# Designing a Minibinder for the Histidine Kinase UhpB

The target is the sensory histidine kinase UhpB from Enterobacteriaceae.

Target sequence: MYDSVRRLLGRLRPRQLDDLSLEQAVRSLMREMELESRGIVSHLDWRIDEPTLSEGQRVTLFRVCQEGLNNIVKHANASAVTLQGWQQDDRLMLVIEDDGCGLPPGSGQQGFGLAGMRERVKALGGTLAISCTHGTRVSVSLPLRSHHV

Starting binder sequence: MKEEEIEEALRFFSELGIKFDYTIVFDEDGVDLYPSLEELERLFEEVIEVAGNDPEKLRRAMRYLGRMFLNTLRRLENQ

A model of the two together, with the target as the first chain:
Amino acid sequence: MYDSVRRLLGRLRPRQLDDLSLEQAVRSLMREMELESRGIVSHLDWRIDEPTLSEGQRVTLFRVCQEGLNNIVKHANASAVTLQGWQQDDRLMLVIEDDGCGLPPGSGQQGFGLAGMRERVKALGGTLAISCTHGTRVSVSLPLRSHHV
Amino acid sequence: MKEEEIEEALRFFSELGIKFDYTIVFDEDGVDLYPSLEELERLFEEVIEVAGNDPEKLRRAMRYLGRMFLNTLRRLENQ
Repeated sequence: MYDSVRRLLGRLRPRQLDDLSLEQAVRSLMREMELESRGIVSHLDWRIDEPTLSEGQRVTLFRVCQEGLNNIVKHANASAVTLQGWQQDDRLMLVIEDDGCGLPPGSGQQGFGLAGMRERVKALGGTLAISCTHGTRVSVSLPLRSHHV
Repeated sequence: MKEEEIEEALRFFSELGIKFDYTIVFDEDGVDLYPSLEELERLFEEVIEVAGNDPEKLRRAMRYLGRMFLNTLRRLENQ
């Protein structure tokens, strides 16, 4: 029951997007996570032409940022995070990268915390890639103007 | 590989104290876990060192490694 309620709430439109551009909402999210007080140097490089985005794309990118930053704060023991958004070759790109210890191994009942990100990205016909080397790099690629598939 | 199987594999190697570089890709075709071929070779060597005296752990490790090997080869073939 609790998990069902949590899933339903996660599908609601973020209130931050009611009054803010996506870039402003992401900057607000980074501030809310208190990265600097946690000793995490953060950088945001946002080069997305927001009027070209659908509402679904806006919500998806915000939720991926939220989940990615939450994982970093909770698990990565990182000293730096970089968040990049841009458009290239009719695709909408988002990368969240840290220098921490990577994602924890699956913890049984809850896994990697990836289900929400994967589900949202798949619904838009996109690709989610997670590379774990020295730190963690989450990469999202969404079709920008295509809705075939 | 299924997402649950990927989580099980990563947990298994972590519990053995084995860390490796990998990429997980989620797309319309499904879910793939693929270390590089170089990383897979290192993993085979490390598994033998860490679990070589435990037949059950070695069998499980080899099953996961085999799956990852096939996934990596498939992705290289498609490039």

Every structure and every change in binding described here was computed by a model; none was measured.

## Trial 1: Asp21 to lysine, Ile24 to leucine

Lysine in place of Asp21 was combined with leucine in place of Ile24. The pair underperformed the starting binder in silico, so the start remained the working design. Asp21 sat in the loop before the binder's first strand, against the target's Thr133. Ile24, within that strand, shared a backbone hydrogen bond with the target's Ile130. The model could not place the variant dependably, so its contacts cannot be compared, and the two changes cannot be told apart.

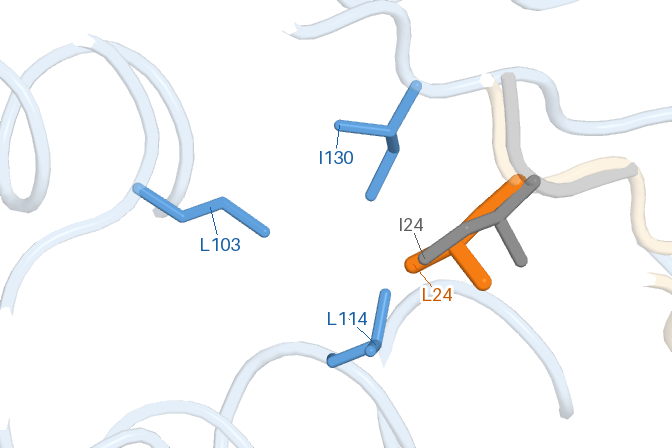
Leucine in place of the binder's Ile24, with the old side chain in gray, the new one in orange, and the target's Leu103, Leu114 and Ile130 in blue. In every panel, a dashed line is a polar contact in that particular model; the description keeps to bonds found in a majority of the models.

## Trial 2: Asp21 to serine, Tyr22 to methionine

Here serine in place of Asp21 came with methionine in place of Tyr22. Predicted binding was greatly reduced, and the working design stayed as it was. Tyr22 opened the binder's first strand, where its backbone hydrogen-bonded with that of the target's Cys132 and its ring lay against the same residue. Again the variant had no dependable placement. Perhaps the loss of an aromatic ring and a negative charge together weakened this end of the strand, but the trial does not separate them.

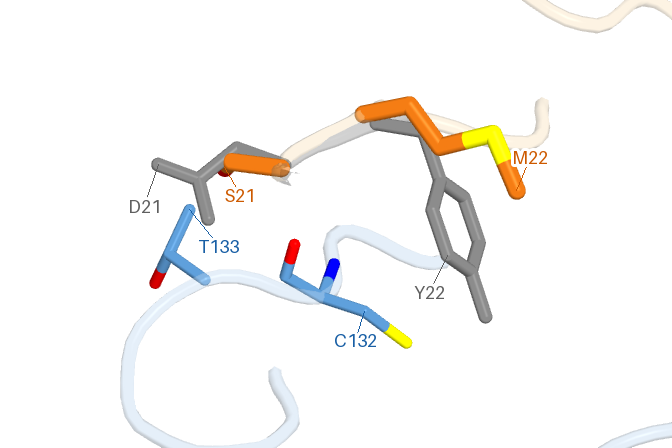
Methionine in place of Tyr22 and serine in place of Asp21, shown with the target's Cys132 and Thr133.

## Trial 3: Glu28 to tyrosine

Tyrosine in place of Glu28 was tried alone. It was predicted to be tolerated, scoring about level with the working design, which was kept. Glu28 lay in the loop after the first strand and had only a slight contact with the target's Gly125. Tyrosine held no lasting contact with the target. So little was at stake here that exchanging an acid for a large aromatic probably cost little.

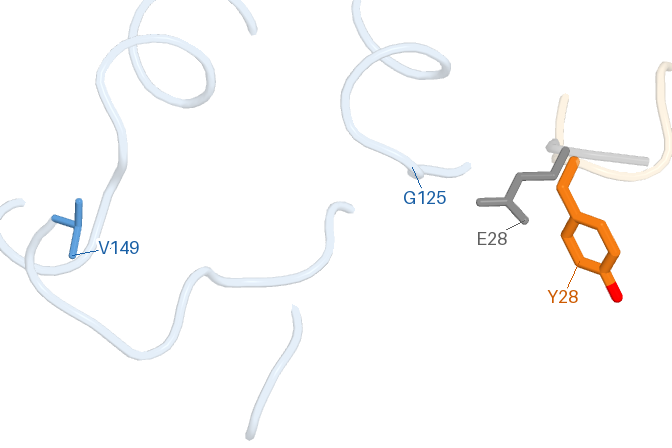
Tyrosine in place of Glu28, shown with the target's Gly125 and Val149.

## Trial 4: Glu7 to aspartate, Ser14 to glycine, Asn71 to alanine

Three changes were made together: aspartate in place of Glu7, glycine in place of Ser14 and alanine in place of Asn71. The set outperformed the working design in silico and was carried forward. In the first helix, Glu7 had grazed the target's Gly106 and Gly108; the shorter Asp7, still negatively charged, lightly met Pro105, Gly106, Ser107 and Gly108. Ser14, also in that helix, gave up a faint contact with Pro105, while position 71, in the third helix, had no lasting contact before or after. The closer fit of Asp7 may have helped, but no single change can claim the gain.

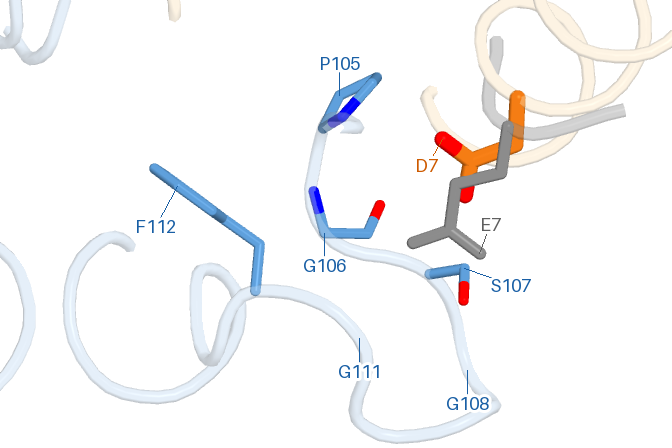
Aspartate in place of Glu7, shown with the target's Pro105, Gly106, Ser107, Gly108, Gly111 and Phe112.

## Trial 5: Ile24 to leucine

Leucine in place of Ile24 was now tested by itself. It was predicted to be damaging, and the working design was unchanged. The backbone hydrogen bond between position 24 and the target's Ile130 survived, so its loss cannot be the cause. Isoleucine and leucine are equally large and equally greasy, which suggests that side-chain shape mattered at this point in the strand.

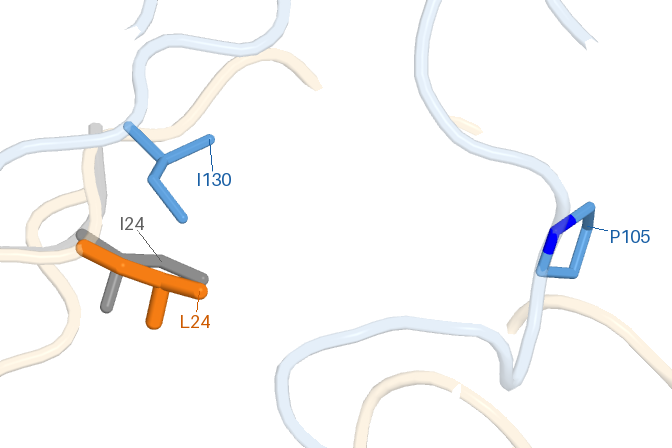
Leucine in place of Ile24, shown with the target's Pro105 and Ile130.

## Trial 6: Asp7 to serine, Tyr22 to phenylalanine

Serine in place of Asp7 was paired with phenylalanine in place of Tyr22. The variant scored below the working design, by the model, and was dropped. Phe22 kept both the backbone hydrogen bond and the side-chain contact with the target's Cys132, and even reached Leu103. Ser7 touched Gly108 and Gln109 lightly, no longer meeting Pro105, Gly106 or Ser107. Each change removed a polar or charged group, the tyrosine's hydroxyl in one case and the acid in the other. Either loss could explain the result.

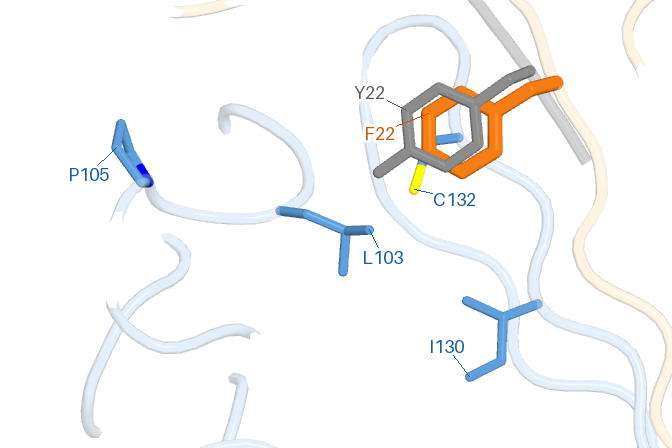
Phenylalanine in place of Tyr22, shown with the target's Leu103, Pro105, Ile130 and Cys132.

## Trial 7: Lys19 to arginine, Arg75 to histidine

Arginine in place of Lys19 and histidine in place of Arg75 were introduced together. The pair was predicted to be advantageous and became part of the working design. Position 19 was in the loop after the first helix, and position 75 was in the third helix. Neither had a lasting contact with the target before or after the change, so the contacts do not explain the gain, and it cannot be assigned to one residue.

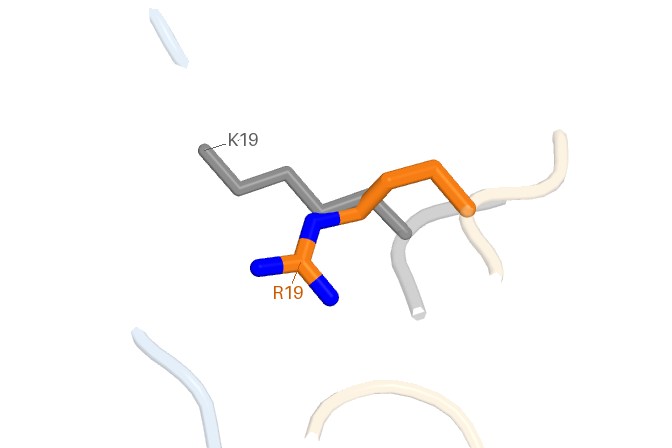
Arginine in place of Lys19, with no target residue close enough to be drawn.

## Trial 8: Asp21 to lysine

Lysine in place of Asp21 returned, this time alone. Predicted binding was reduced, and the working design kept its aspartate. Lys21 still lay against the target's Thr133, but the neighboring Thr23 lost its side-chain contact with Ser131. The swap reversed the charge and lengthened the side chain, so this site may favor a compact acid over a long base.

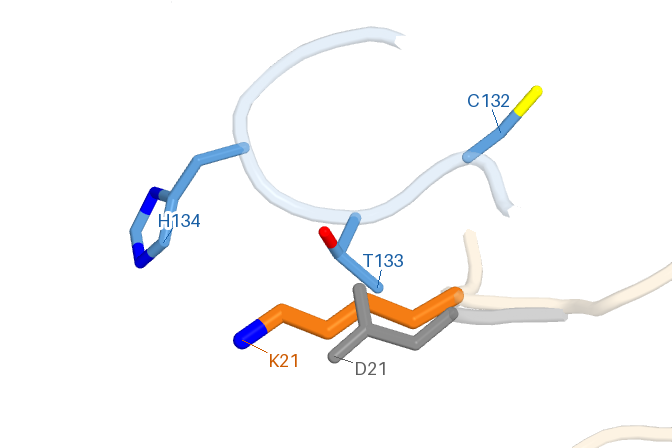
Lysine in place of Asp21, shown with the target's Cys132, Thr133 and His134.

## Trial 9: Tyr22 to glycine, Glu28 to leucine

This trial joined glycine in place of Tyr22 to leucine in place of Glu28. The variant was far less likely to bind, by the model, and was not kept. Tyr22 had been contributing its ring as well as its backbone at the target's Cys132, whereas Glu28 only brushed Lys122. No trustworthy pose emerged for the variant. Glycine has no side chain to replace the ring, which may account for much of the drop, though leucine's share is unknown.

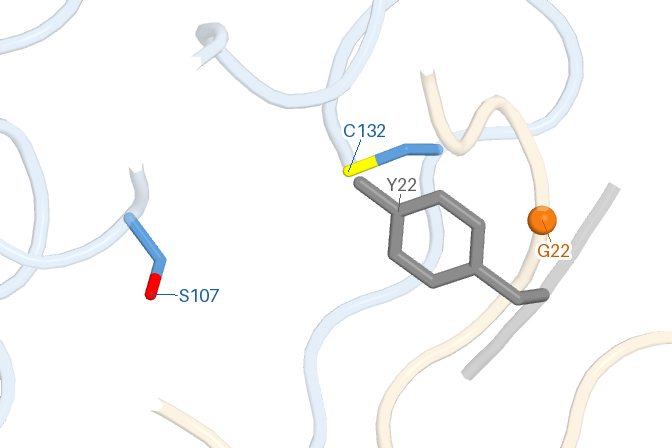
Glycine in place of Tyr22, shown with the target's Ser107 and Cys132.

## Trial 10: Arg11 to histidine, Val31 to leucine

Histidine in place of Arg11 was made alongside leucine in place of Val31. Predicted binding was essentially unchanged, and the working design was retained. Arg11, in the first helix, made only a light contact with the target's Gly106, and His11 did the same. Leu31, in the second strand, newly grazed Arg118. Nearby, Val25 gained a contact with Ala129, while Phe26 gained one with Lys122 and lost one with Leu128. These small exchanges may simply have balanced out.

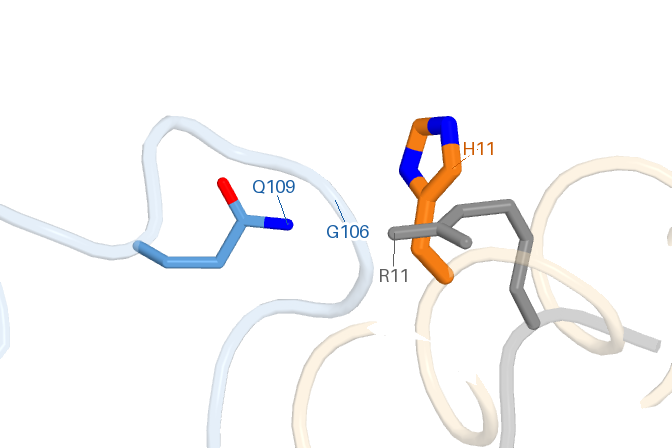
Histidine in place of Arg11, shown with the target's Gly106 and Gln109.

## Trial 11: Glu3 to aspartate, Thr23 to tryptophan, Glu28 to histidine

Aspartate in place of Glu3, tryptophan in place of Thr23 and histidine in place of Glu28 were tried as a set. It scored far below the working design, by the model, and was rejected. Glu3, near the start of the first helix, had formed a salt bridge with the target's Arg118, and Thr23 had both hydrogen-bonded to Ser131 and rested against it. The variant could not be placed with confidence. Tryptophan is much bulkier than threonine and may not have fitted, but the set leaves that unproven.

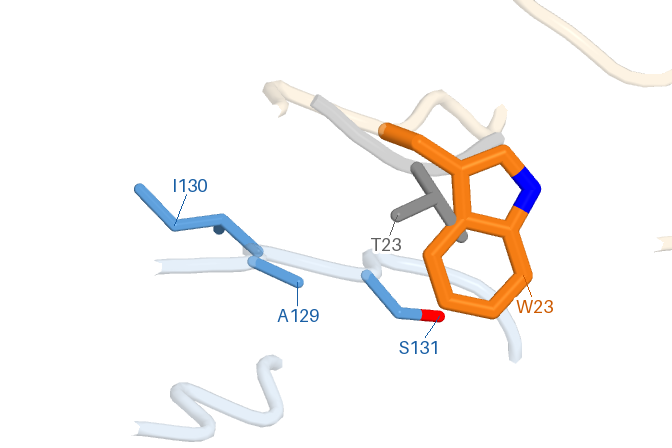
Tryptophan in place of Thr23, shown with the target's Ala129, Ile130 and Ser131.

## Trial 12: Leu10 to histidine, Val25 to alanine, Asp27 to alanine

The next set put histidine in place of Leu10, alanine in place of Val25 and alanine in place of Asp27. It underperformed in silico, leaving the working design as it was. The binder shifted on the target. His10 gained a faint touch on Gln109, but Ala27 lost the light contacts Asp27 had made with Gly126 and Thr127, and the smaller Ala25 no longer reached Leu128 or Ala129. Glu3 traded its salt bridge with Arg118 for one with Lys122, and Asp7 took up Arg118 instead. Meanwhile Tyr22 lost its backbone hydrogen bond with Cys132, and Asp21 its contact with Thr133. The new salt bridges apparently did not make up for those losses.

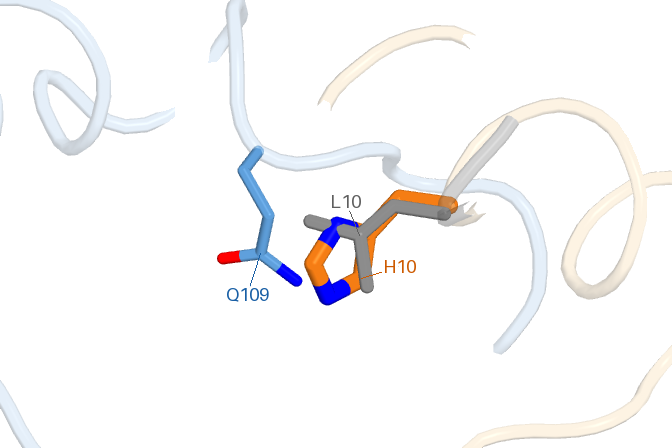
Histidine in place of Leu10, shown with the target's Gln109.

## Trial 13: Asp7 to lysine, Phe26 to tyrosine

Lysine in place of Asp7 accompanied tyrosine in place of Phe26. The two were predicted to be tolerated together, with no clear gain, so the working design did not change. Asp7 had lain against the target's Gly108; Lys7 only brushed Gln110. Tyr26, toward the end of the first strand, kept the backbone hydrogen bond with Leu128 and the side-chain contacts with Leu128 and Arg118, losing only Leu114. Tyrosine keeps an aromatic ring, which may be why so much of the contact survived.

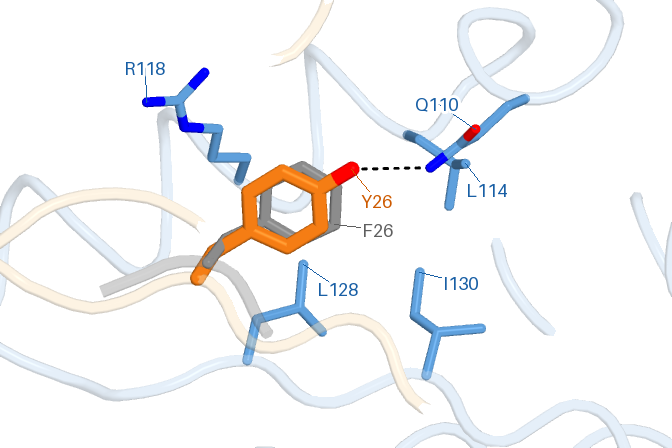
Tyrosine in place of Phe26, shown with the target's Gln110, Leu114, Arg118, Leu128 and Ile130.

## Trial 14: Phe20 to valine

Valine in place of Phe20 was a single change. It was predicted to be severely damaging, and Phe20 was kept. This residue sat in the loop before the first strand and touched the target's Cys132 only lightly, as did valine. Arg19 even gained a hydrogen bond, through its side chain, to the backbone of Thr133. The contacts therefore do not explain the fall. One inference is that the large aromatic ring supported the binder's own structure.

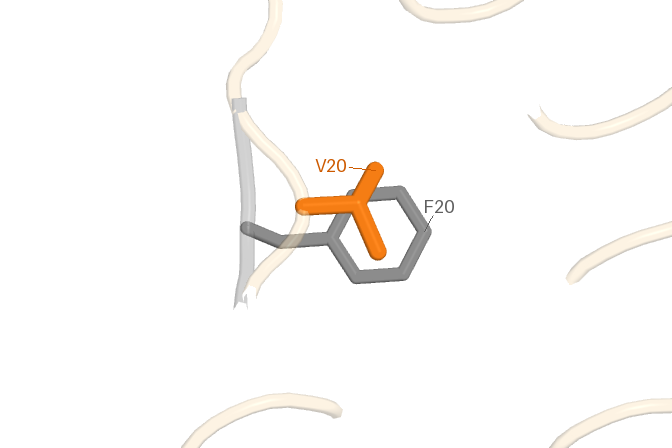
Valine in place of Phe20, with no target residue close enough to be drawn.

## Trial 15: Glu3 to lysine, Asp21 to glutamate

Lysine in place of Glu3 was coupled with glutamate in place of Asp21. Predicted binding fell sharply, and neither change was carried forward. Glu21 remained against the target's Thr133, but Lys3 lost the salt bridge with Arg118 and made only a glancing contact there. Two positive charges repel, so the reversal at position 3 is a likely contributor, although glutamate was not tested separately.

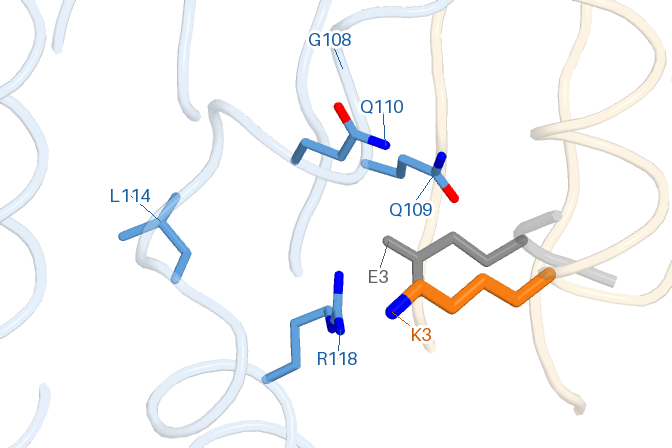
Lysine in place of Glu3, shown with the target's Gly108, Gln109, Gln110, Leu114 and Arg118.

## Trial 16: Pro35 to serine

Serine in place of Pro35 was tested alone. It scored above the working design, by the model, and was adopted. Position 35, in the loop after the second strand, had no lasting contact with the target in either form. Elsewhere, Leu10 came to rest against Gly108 and Val25 against Ala129. The effect was thus probably indirect: serine lacks proline's rigid ring, which may have let the binder settle differently.

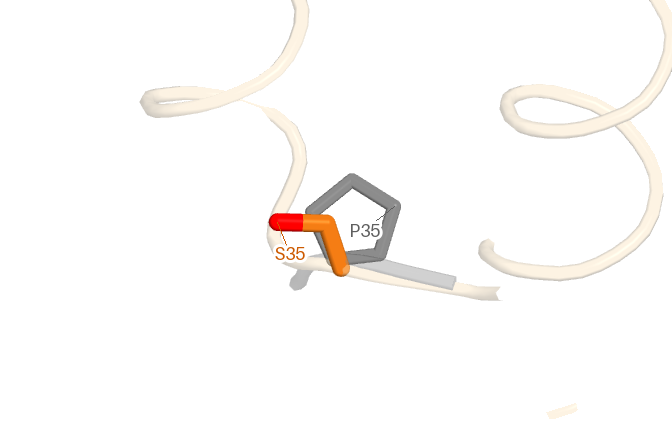
Serine in place of Pro35, with no target residue close enough to be drawn.

## Trial 17: Arg11 to glutamate, Arg19 to tyrosine, Glu28 to lysine

Glutamate in place of Arg11, tyrosine in place of Arg19 and lysine in place of Glu28 arrived together. The combination was less likely to bind, by the model, and the working design stood. Arg19 had by now formed a side-chain hydrogen bond to the backbone of the target's Cys101; Tyr19 lay against Pro105 instead. Glu11 lost the light touch on Gly106, Lys28 gained one on Gly126, and Leu10 lost its contact with Gly108. The missing hydrogen bond is one plausible cause among several.

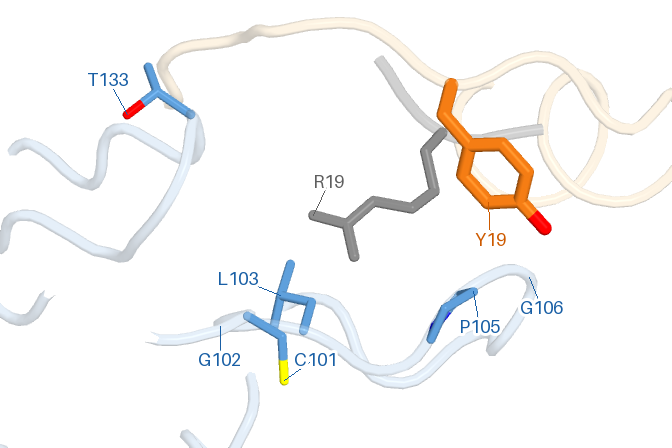
Tyrosine in place of Arg19, shown with the target's Cys101, Gly102, Leu103, Pro105, Gly106 and Thr133.

## Trial 18: Phe20 to glutamine

Glutamine in place of Phe20 was again a lone change. It was predicted to be damaging, so phenylalanine stayed in the working design. As with valine, the light contact with the target's Cys132 persisted and Arg19 gained a hydrogen bond to the backbone of Thr133. Leu10 and Val25, however, lost their contacts with Gly108 and Ala129. Glutamine is polar and has no ring, which fits the idea that position 20 needs a large, greasy aromatic.

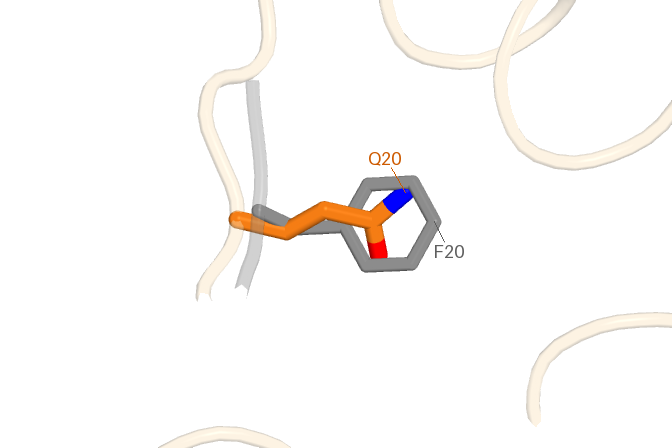
Glutamine in place of Phe20, with no target residue close enough to be drawn.

## Trial 19: Glu28 to alanine, Leu33 to phenylalanine

Alanine in place of Glu28 was combined with phenylalanine in place of Leu33. The pair outperformed the working design in silico and was carried forward. Ala28 lightly touched the target's Gly126, while position 33, in the second strand, had no lasting contact before or after. Leu10 and Val25 lost their contacts with Gly108 and Ala129. The contacts do not explain the improvement, and the two changes were not separated.

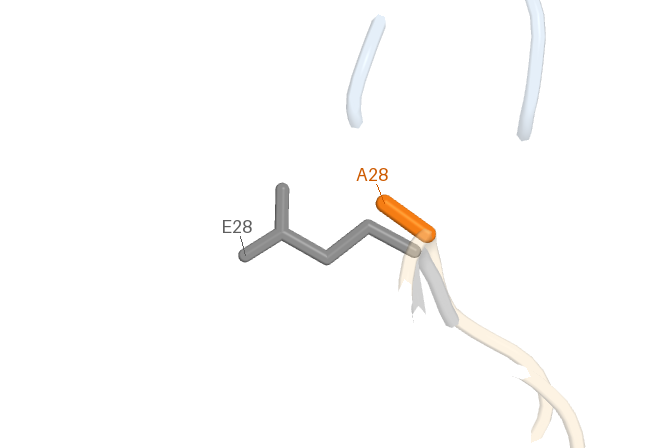
Alanine in place of Glu28, with no target residue close enough to be drawn.

## The best design

The design that emerged from trial 19 was the best overall, and its predicted binding was far better than that of the starting binder.

Best binder sequence: MKEEEIDEALRFFGELGIRFDYTIVFDADGVDFYSSLEELERLFEEVIEVAGNDPEKLRRAMRYLGRMFLATLRHLENQ

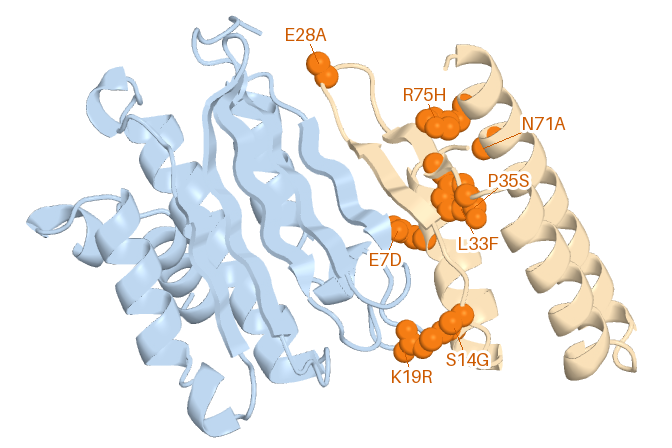
The whole complex, with the target in pale blue, the binder in pale orange, and the side chains that differ from the start as orange spheres.

## What this target wants from a binder

The predictions favor a binder whose first strand pairs with the target's strand from Leu128 to Cys132. Positions 22, 24 and 26 carry that pairing through backbone hydrogen bonds, but their side chains matter too. Isoleucine is favored at 24, since leucine lost on its own. Tyrosine looks best at 22: methionine, glycine and phenylalanine all appeared in losing variants, though never alone. An aromatic suits 26, where tyrosine was tolerated alongside another change. Threonine at 23 meets Ser131, and the one bulky replacement failed as part of a set.

Just before the strand, the predictions favor phenylalanine at 20, where valine and glutamine each failed alone, and aspartate at 21, where lysine failed alone. Serine and glutamate at 21 also lost, but in company. In the first helix, an acid at 3 suits the target's Arg118; the evidence against lysine there is suggestive, not isolated. Arginine at 19 can reach the backbone of Cys101, though its own contribution was never isolated.

Other positions look more forgiving. Tyrosine alone at 28 made little difference, and histidine at 11 and lysine at 7 were tolerated within pairs. Serine at 35 helped by itself without touching the target, so residues away from the interface deserve attention as well.

What the predictions advise against is a positive charge at 21 and probably at 3, the loss of the ring at 20, and casual swaps along the first strand. They also warn against counting contacts: some variants gained them and scored worse, while the best design lost two in its last improvement.